# Fitting a nanobody to a phage gp6-like head-tail connector protein

How does a binder grip a surface that is partly greasy and partly charged? This site on a phage gp6-like head-tail connector protein from Lachnospiraceae sets aromatic rings, methionine and alanine beside glutamate and arginine, with a loop at the chain's start nearby. A nanobody must cover the nonpolar parts without stranding polar groups away from water. Nothing here was measured in a lab: structures and outcomes alike are computed predictions.

Target: MTAYVEYEFYANDYLNGKQNVIDEKDFSYWAFMASAEIARNTFNRIDTAAIPDEARYCCCEIAEKLCAFEKMKDDSGRILQSYGNDGETGTYMAGDMTENAVNNSIHKIIRKWLGNTGLLYCGV

Starting nanobody: QVQLVESGGGLVQAGGSLRLSCAASGSVSSILIMGWYRQAPGKERELVAAITVGAGPTYYADSVKGRFTISRDNAKNTVYLQMNSLKPEDTAVYYCAARLTSGRPLYWGQGTQVTVSS

This is the structural model for those sequences.
Amino acid sequence: MTAYVEYEFYANDYLNGKQNVIDEKDFSYWAFMASAEIARNTFNRIDTAAIPDEARYCCCEIAEKLCAFEKMKDDSGRILQSYGNDGETGTYMAGDMTENAVNNSIHKIIRKWLGNTGLLYCGV
Amino acid sequence: QVQLVESGGGLVQAGGSLRLSCAASGSVSSILIMGWYRQAPGKERELVAAITVGAGPTYYADSVKGRFTISRDNAKNTVYLQMNSLKPEDTAVYYCAARLTSGRPLYWGQGTQVTVSS
């Protein structure tokens, strides 16, 4: 399977009339990326035959965050990489769009949706 | 951090098959996703297929679904791309890539040429 959530759930249940961030043609890619992050943080505990709704909402929100980040990188990231040095990656990634800011946002989204599910428990 | 070495490219007739391999070394325990990108002359590099490390989702571009299969040998930290029913449109340099965290740039291999003749 490609992701924990399908486009129909995103369009109808998650958005519920809100403006979409992810176009239909791109959804499977961003949902895949989001599912990888969820799988890591849940230690692959999610049964794909019985995906909890919390994980489906979580996947949608992470997918939107990653898509929005990449759109900002496309507008300035390619141009900056053309003119800047690799050692200055942090310079044009300053603020909310830095690697740390993106990862912190993903972890906050995961805790919001999955914090009460038991899926995040680390036995150590 | 991570080094990626591709192999298996070459020249093949349309309708034929190739299997690409990508061996990862270095900080391999931190890899989230491994995958294959391709770049044809004059075009942008595009994601072809990707696999999560561990039991998890796989991704395929629509243009290769049903023809290409991505797989991983965890013991060898190696990812394979089985390419069947090859078309001239599949001609490109194929790059192995790895991602450790979202928001970090991909690690890239050097690329391997795949040429599909009519």
């Amino acid at each position: 399977m490609t992701a924990y959530v399908e486009y129909e759930f995103y369009a109808n249940d998650y958005l519920n009339g809100k403006q979409n961030v992810i176009d239909e043609k791109d959804f499977s890619y961003w949902a895949f990326m989001a599912s990888a992050e969820i799988a890591r943080n849940t230690f692959n505990r999610i049964d794909t035959a019985a995906i909890p709704d919390e994980a489906r909402y979580c996947c949608c929100e992470i997918a939107e965050k990653l898509c929005a980040f990449e759109k900002m990188k496309d507008d300035s990231g390619r141009i900056l990489q053309s003119y800047g040095n690799d050692g200055e990656t942090g310079t044009y990634m300053a603020g909310d769009m830095t690697e740390n800011a993106v990862n912190n946002s993903i972890h906050k989204i995961i805790r919001k949706w999955l914090g009460n599910t038991g899926l995040l428990y680390c036995g150590v | 951090q991570v080094q990626l070495v591709e192999s298996g490219g070459g020249l093949v007739q349309a309708g034929g098959s190739l299997r690409l391999s990508c061996a990862a070394s270095g900080s391999v325990s931190s890899i989230l996703i491994m995958g294959w990108y391709r770049q044809a002359p004059g075009k942008e590099r595009e994601l072809v297929a990707a696999i999560t490390v561990g039991a998890g989702p796989t991704y395929y571009a629509d243009s290769v679904k049903g023809r290409f299969t991505i797989s991983r040998d965890n013991a060898k930290n190696t990812v394979y791309l089985q390419m069947n029913s090859l078309k001239p449109e599949d001609t490109a340099v194929y790059y192995c890539a790895a991602r450790l965290t979202s928001g970090r740039p991909l690690y890239w291999g050097q690329g391997t040429q795949v040429t599909v003749s009519s």

Numbering is sequential along each chain, with no antibody scheme. Each variant is built on the running best and compared with it.

## T52I

What does isoleucine do in place of threonine in CDR2? Predicted affinity rises. The binder's Thr52 lies against the target's Phe32 and Ala36, and Ile52 keeps both while reaching Ser35. Trading a hydroxyl for more hydrocarbon probably suits this largely nonpolar stretch of helix. The binder's Gly54 also gains a backbone hydrogen bond to target Asn44. T52I is carried forward.

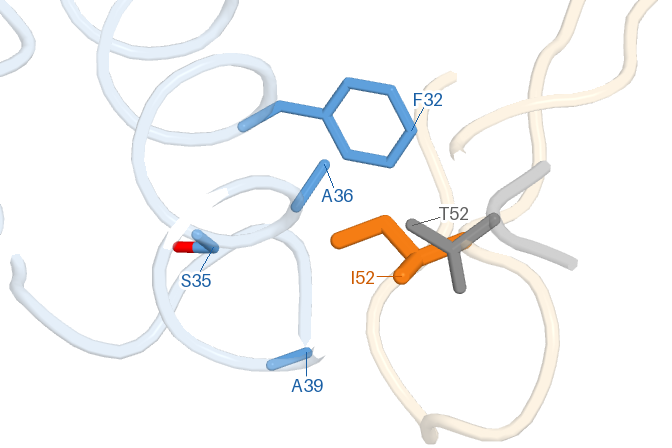
T52I, with the old side chain in gray, the new one in orange and the target's Phe32, Ser35, Ala36 and Ala39 in blue. Throughout, dashed lines are the polar contacts of just the one model drawn; a bond that most other predictions lack is treated as absent in the text.

## M34V

Does a shorter, branched side chain matter at this CDR1 position? Predicted affinity stays about level. Neither Met34 nor Val34 makes lasting contact with the target, which may be why. The running best keeps methionine.

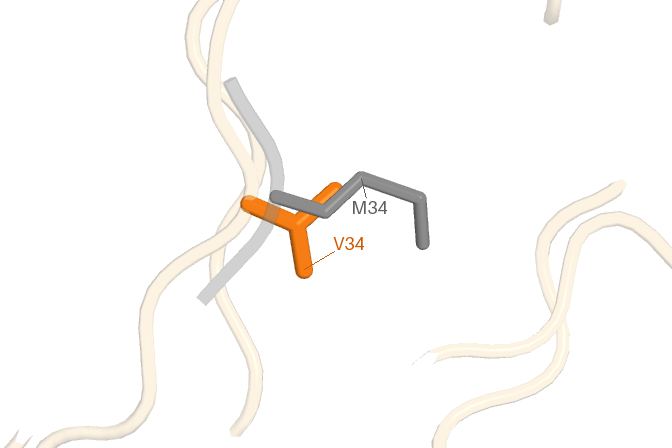
M34V, with no target residue close enough to be drawn.

## T58N/G103D

How do asparagine in CDR2 and aspartate in CDR3 fare together? The result is a large predicted loss. The binder's Asn58 retains the backbone-to-backbone hydrogen bond with target Met1 but drops the bond to Thr2, and neighboring Pro57 leaves the target's Phe32. Asp103 puts a negative charge where glycine only grazed the target's Glu99, and finds no stable partner. Either edit could be responsible, and neither is kept.

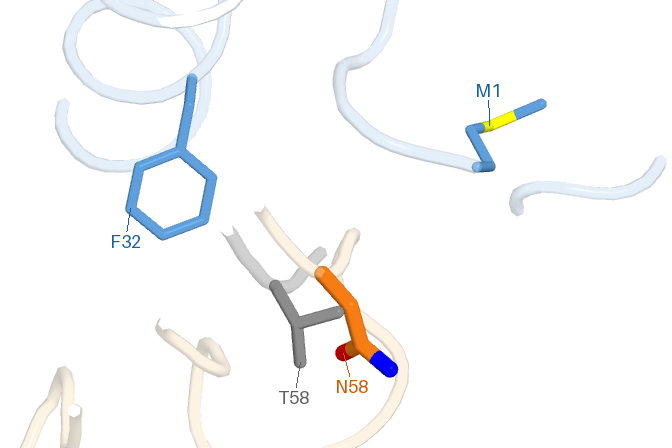
T58N beside the target's Met1 and Phe32.

## R104E

What follows from reversing a charge in CDR3? The model sees little difference. The binder's Arg104 rests against target Glu99, whereas Glu104 has no consistent contact. That pairing therefore seems dispensable, though arginine stays in the running best.

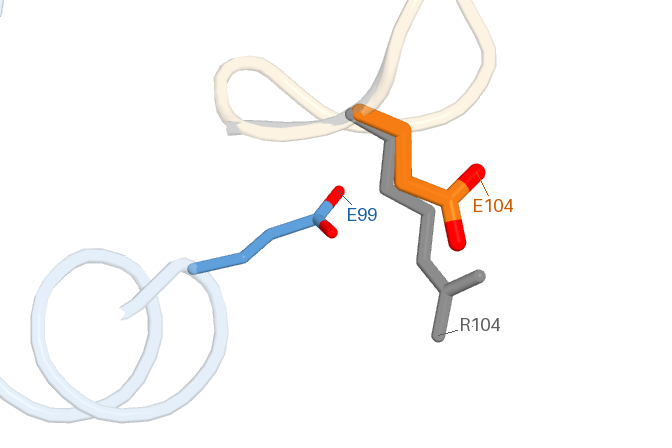
R104E near the target's Glu99.

## G56R

How does CDR2 take an arginine in place of glycine? This edit is expected to enhance affinity. The binder's Gly56 only brushes target Met1, while the long Arg56 side chain reaches Thr48. Next door, Pro57 picks up the target's Ala3 and Tyr4, so the benefit may come partly from how the loop settles. G56R joins the running best.

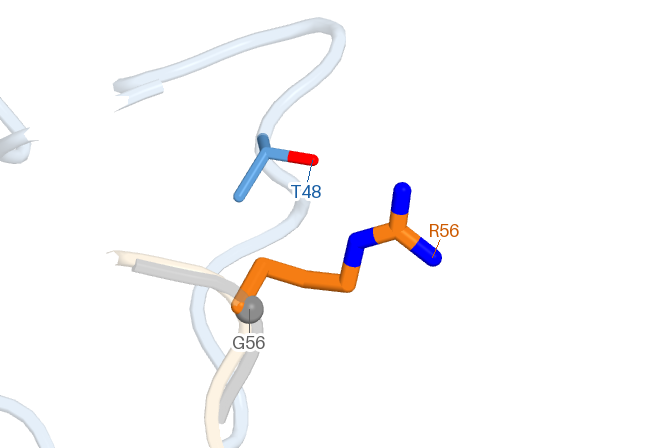
G56R with the target's Thr48.

## I33F

What happens with an aromatic ring at this CDR1 position? The variant is less likely to bind, by the model. The binder's Ile33 touches the target's Phe32, Met33 and Ala36, but phenylalanine holds only the last two. Backbone hydrogen bonds from binder Ser30 and Leu100 to target Arg40 also disappear. The ring may be too bulky to sit as isoleucine does, and new CDR2 contacts evidently do not compensate. Ile33 stays.

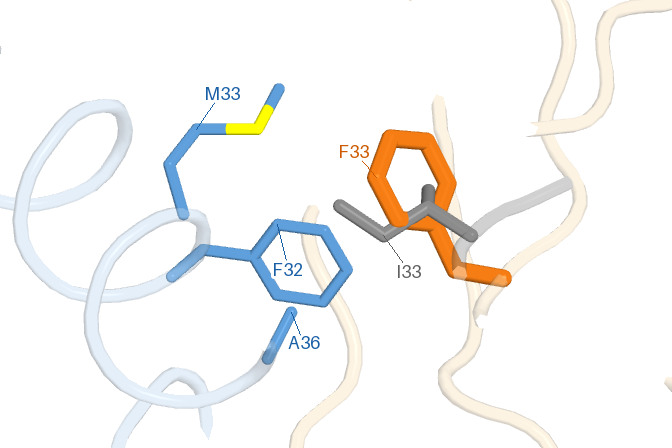
I33F among the target's Phe32, Met33 and Ala36.

## S102T

Does one extra methyl group in CDR3 register? Predicted affinity hardly moves. Like serine, the binder's Thr102 hydrogen-bonds to target Glu37, and it adds contact with Met33 and Leu66. The shared hydroxyl may be what counts, since the extra packing brings no clear gain. Serine is retained.

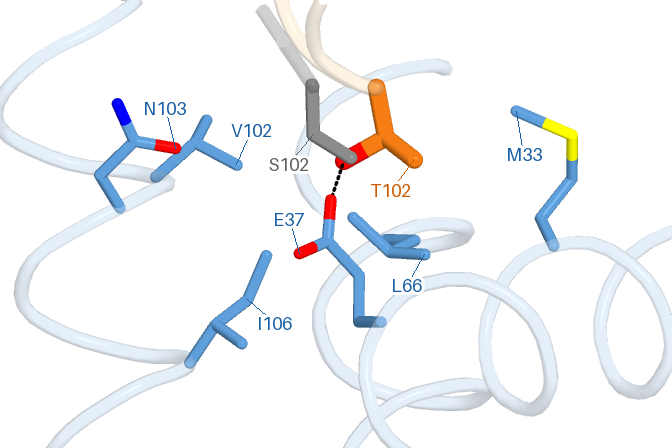
S102T with target residues including Met33, Glu37 and Leu66.

## R104I

What about a hydrophobic replacement for the same CDR3 arginine tested earlier? Predicted affinity falls. Here the binder's Arg104 forms a salt bridge with target Glu99, which Ile104 scarcely reaches. The lost bridge is an incomplete explanation, because glutamate gave up this partner without penalty. Perhaps the position simply prefers a polar side chain. The edit is dropped.

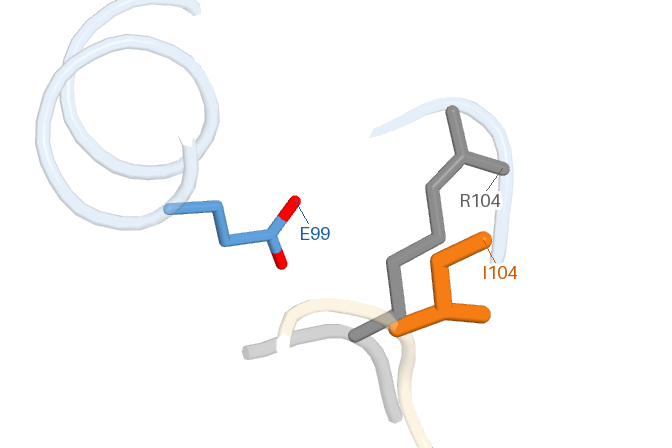
R104I near the target's Glu99.

## T58G

What comes of removing this CDR2 side chain altogether? The edit is predicted to destabilize the complex substantially. The binder's Thr58 pairs its backbone with that of target Met1, while Gly58 merely skims Met1 and Phe32. Its neighbors slip too, Arg56 losing target Thr48 and Pro57 losing Tyr4.

Glycine has the backbone atoms for that bond, but is far more flexible. A β-branched threonine plausibly holds the strand in shape, which would also fit the loss seen in the Asn58 double variant. Thr58 remains.

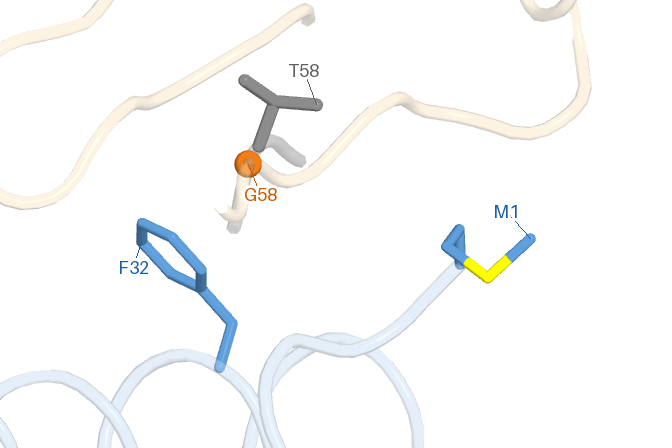
T58G beside the target's Met1 and Phe32.

## S30T

How does threonine compare with serine in CDR1? The two are about equally likely to bind, by the model. Binder residue 30 hydrogen-bonds to target Arg40 through its backbone, which either amino acid can supply. The running best is unchanged.

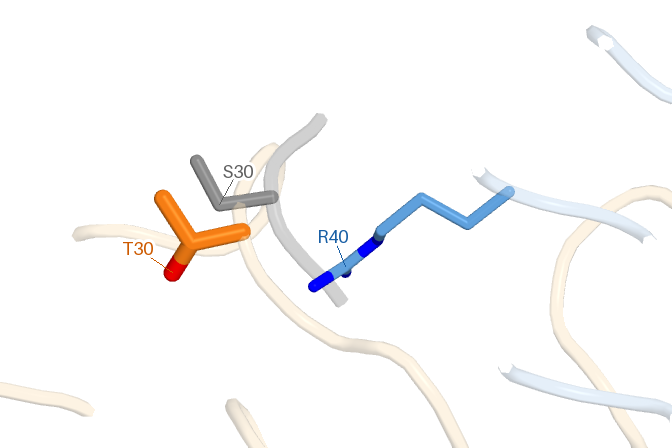
S30T next to the target's Arg40.

## G54E

What does glutamate do in place of this CDR2 glycine? It is expected to reduce affinity. The binder's Glu54 preserves the backbone hydrogen bond to target Asn44 but gains no partner for its charge. Farther off, binder Ser30 lets go of target Arg40, and Thr101 of Glu99. The local contacts do not explain the loss, though the loop may favor glycine's conformational freedom. Gly54 is kept.

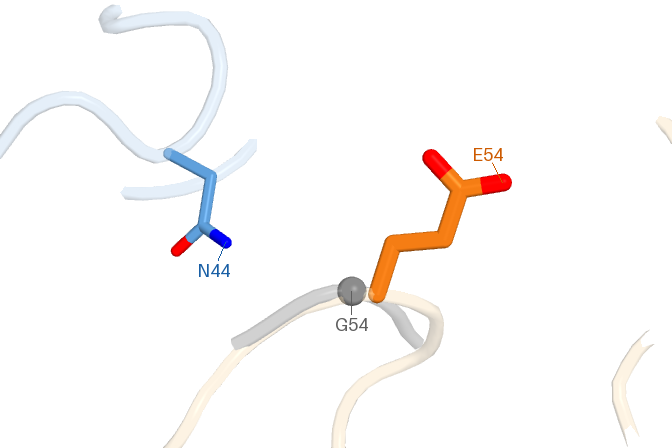
G54E with the target's Asn44.

## P57D

How does aspartate serve in place of the CDR2 proline? Predicted affinity falls sharply. The binder's Pro57 nestles against the target's Ala3, Tyr4 and Phe32, but the aspartate variant yields no reliable bound arrangement, so its contacts cannot be read. Burying a carboxylate among those nonpolar groups would probably be costly. Proline stays.

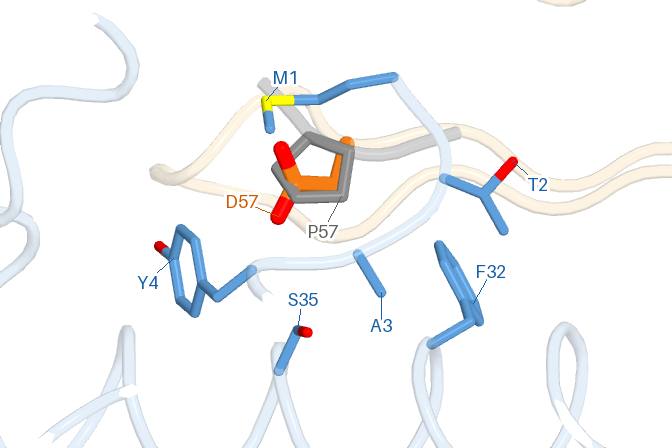
P57D laid onto the earlier design's pose, with target residues including Ala3, Tyr4 and Phe32.

## P57L/T101Q

What if that proline becomes leucine while a CDR3 threonine becomes glutamine? There is no clear predicted gain or loss. The binder's Leu57 spreads across target Met1, Thr2, Ala3 and Tyr4, giving up Phe32. Gln101 lies against target Arg40 and makes a backbone hydrogen bond to it, whereas threonine touched Glu99. Meanwhile, binder Arg56 loses target Thr48. Gains and losses may cancel, but the two edits cannot be separated here, and the pair is set aside.

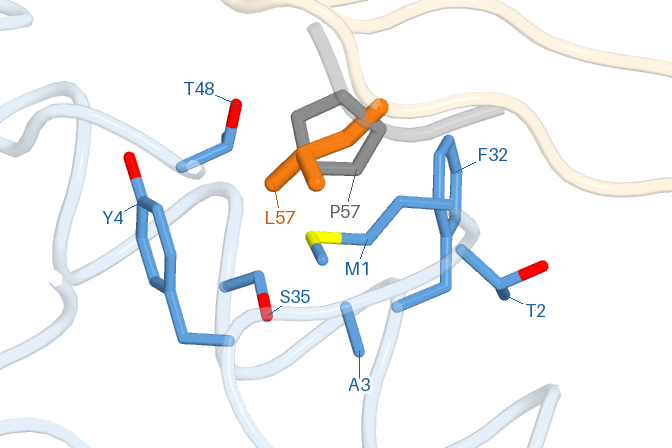
P57L with target residues including Met1, Thr2, Ala3 and Tyr4.

## P57S

What does a small, uncharged polar residue do at position 57? It brings a predicted loss. The binder's Ser57 makes only glancing contact with target Met1, Thr2 and Phe32, and Arg56 again parts from Thr48. Serine probably offers too little nonpolar surface to replace the proline ring, and it is not adopted.

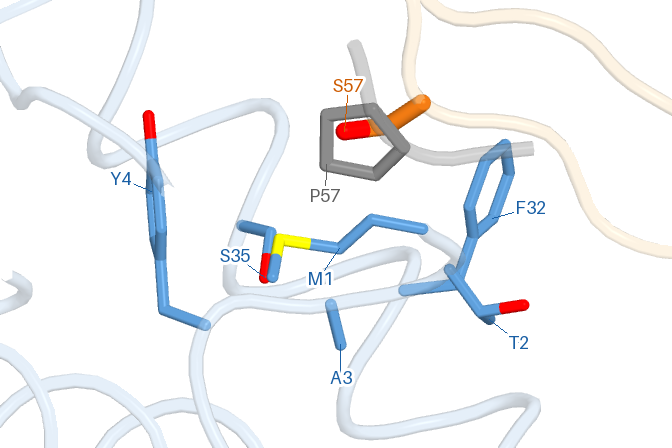
P57S with target residues including Met1, Thr2 and Phe32.

## R56G/P57L

How does leucine at 57 fare with glycine restored at 56? The pair is predicted to stabilize the complex and becomes the running best. The binder's Gly56 gives up target Thr48, while Leu57 covers Met1 through Tyr4. Binder Tyr59 adds target Thr2, and Ser102 engages Glu37 more closely, although the bonds from Ser30 to target Arg40 and Gly54 to Asn44 vanish.

This variant differs from the earlier T52I design only by P57L, so leucine outperforms proline when glycine precedes it. Arginine helped beside proline, which suggests that the best choice at 56 depends on its neighbor.

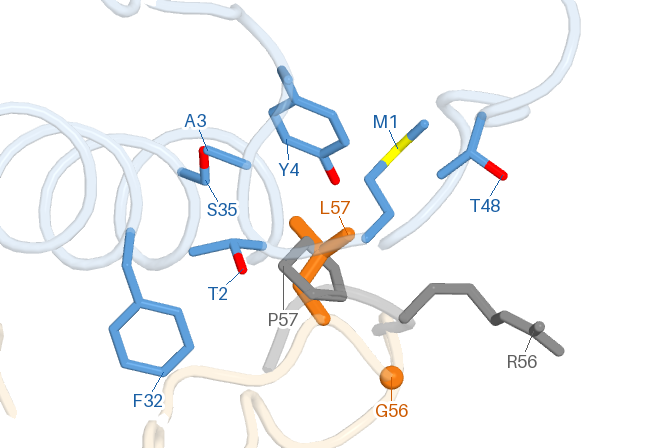
R56G/P57L with target residues including Met1, Thr2, Ala3, Tyr4 and Thr48.

## T52I/P57L and what this target wants

The best design overall carries T52I/P57L. It shows a large predicted gain over the start, with a confidently modelled interface.

Final nanobody: QVQLVESGGGLVQAGGSLRLSCAASGSVSSILIMGWYRQAPGKERELVAAIIVGAGLTYYADSVKGRFTISRDNAKNTVYLQMNSLKPEDTAVYYCAARLTSGRPLYWGQGTQVTVSS

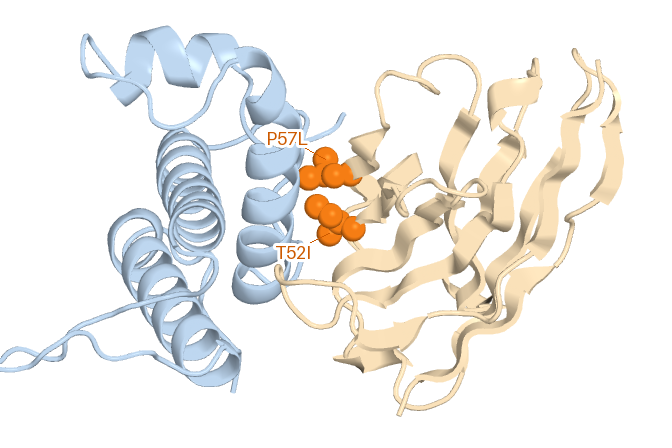
The final complex, with the target in pale blue, the binder in pale orange and the side chains that differ from the start as orange spheres.

The predictions favor nonpolar cover for the target's helix around Phe32, Met33 and Ala36, with isoleucine at binder positions 33 and 52. The binder's Leu32, Leu47, Ala50 and Tyr59 extend that cover, though they were never varied. Against the target's first four residues, the predictions favor Leu57, preceded by glycine and followed by Thr58, whose backbone bonds to Met1 and Thr2.

At the charged edge, a small hydroxyl-bearing residue at binder position 102 suits target Glu37, and the backbone of Leu100 meets Arg40. Binder position 104 tolerates either charge, and its arginine ends up near the like-charged target Lys73, so a salt bridge there appears optional.

On the binder, the predictions argue against aspartate or serine at 57, glycine at 58, the T58N/G103D pair, phenylalanine at 33, glutamate at 54 and isoleucine at 104.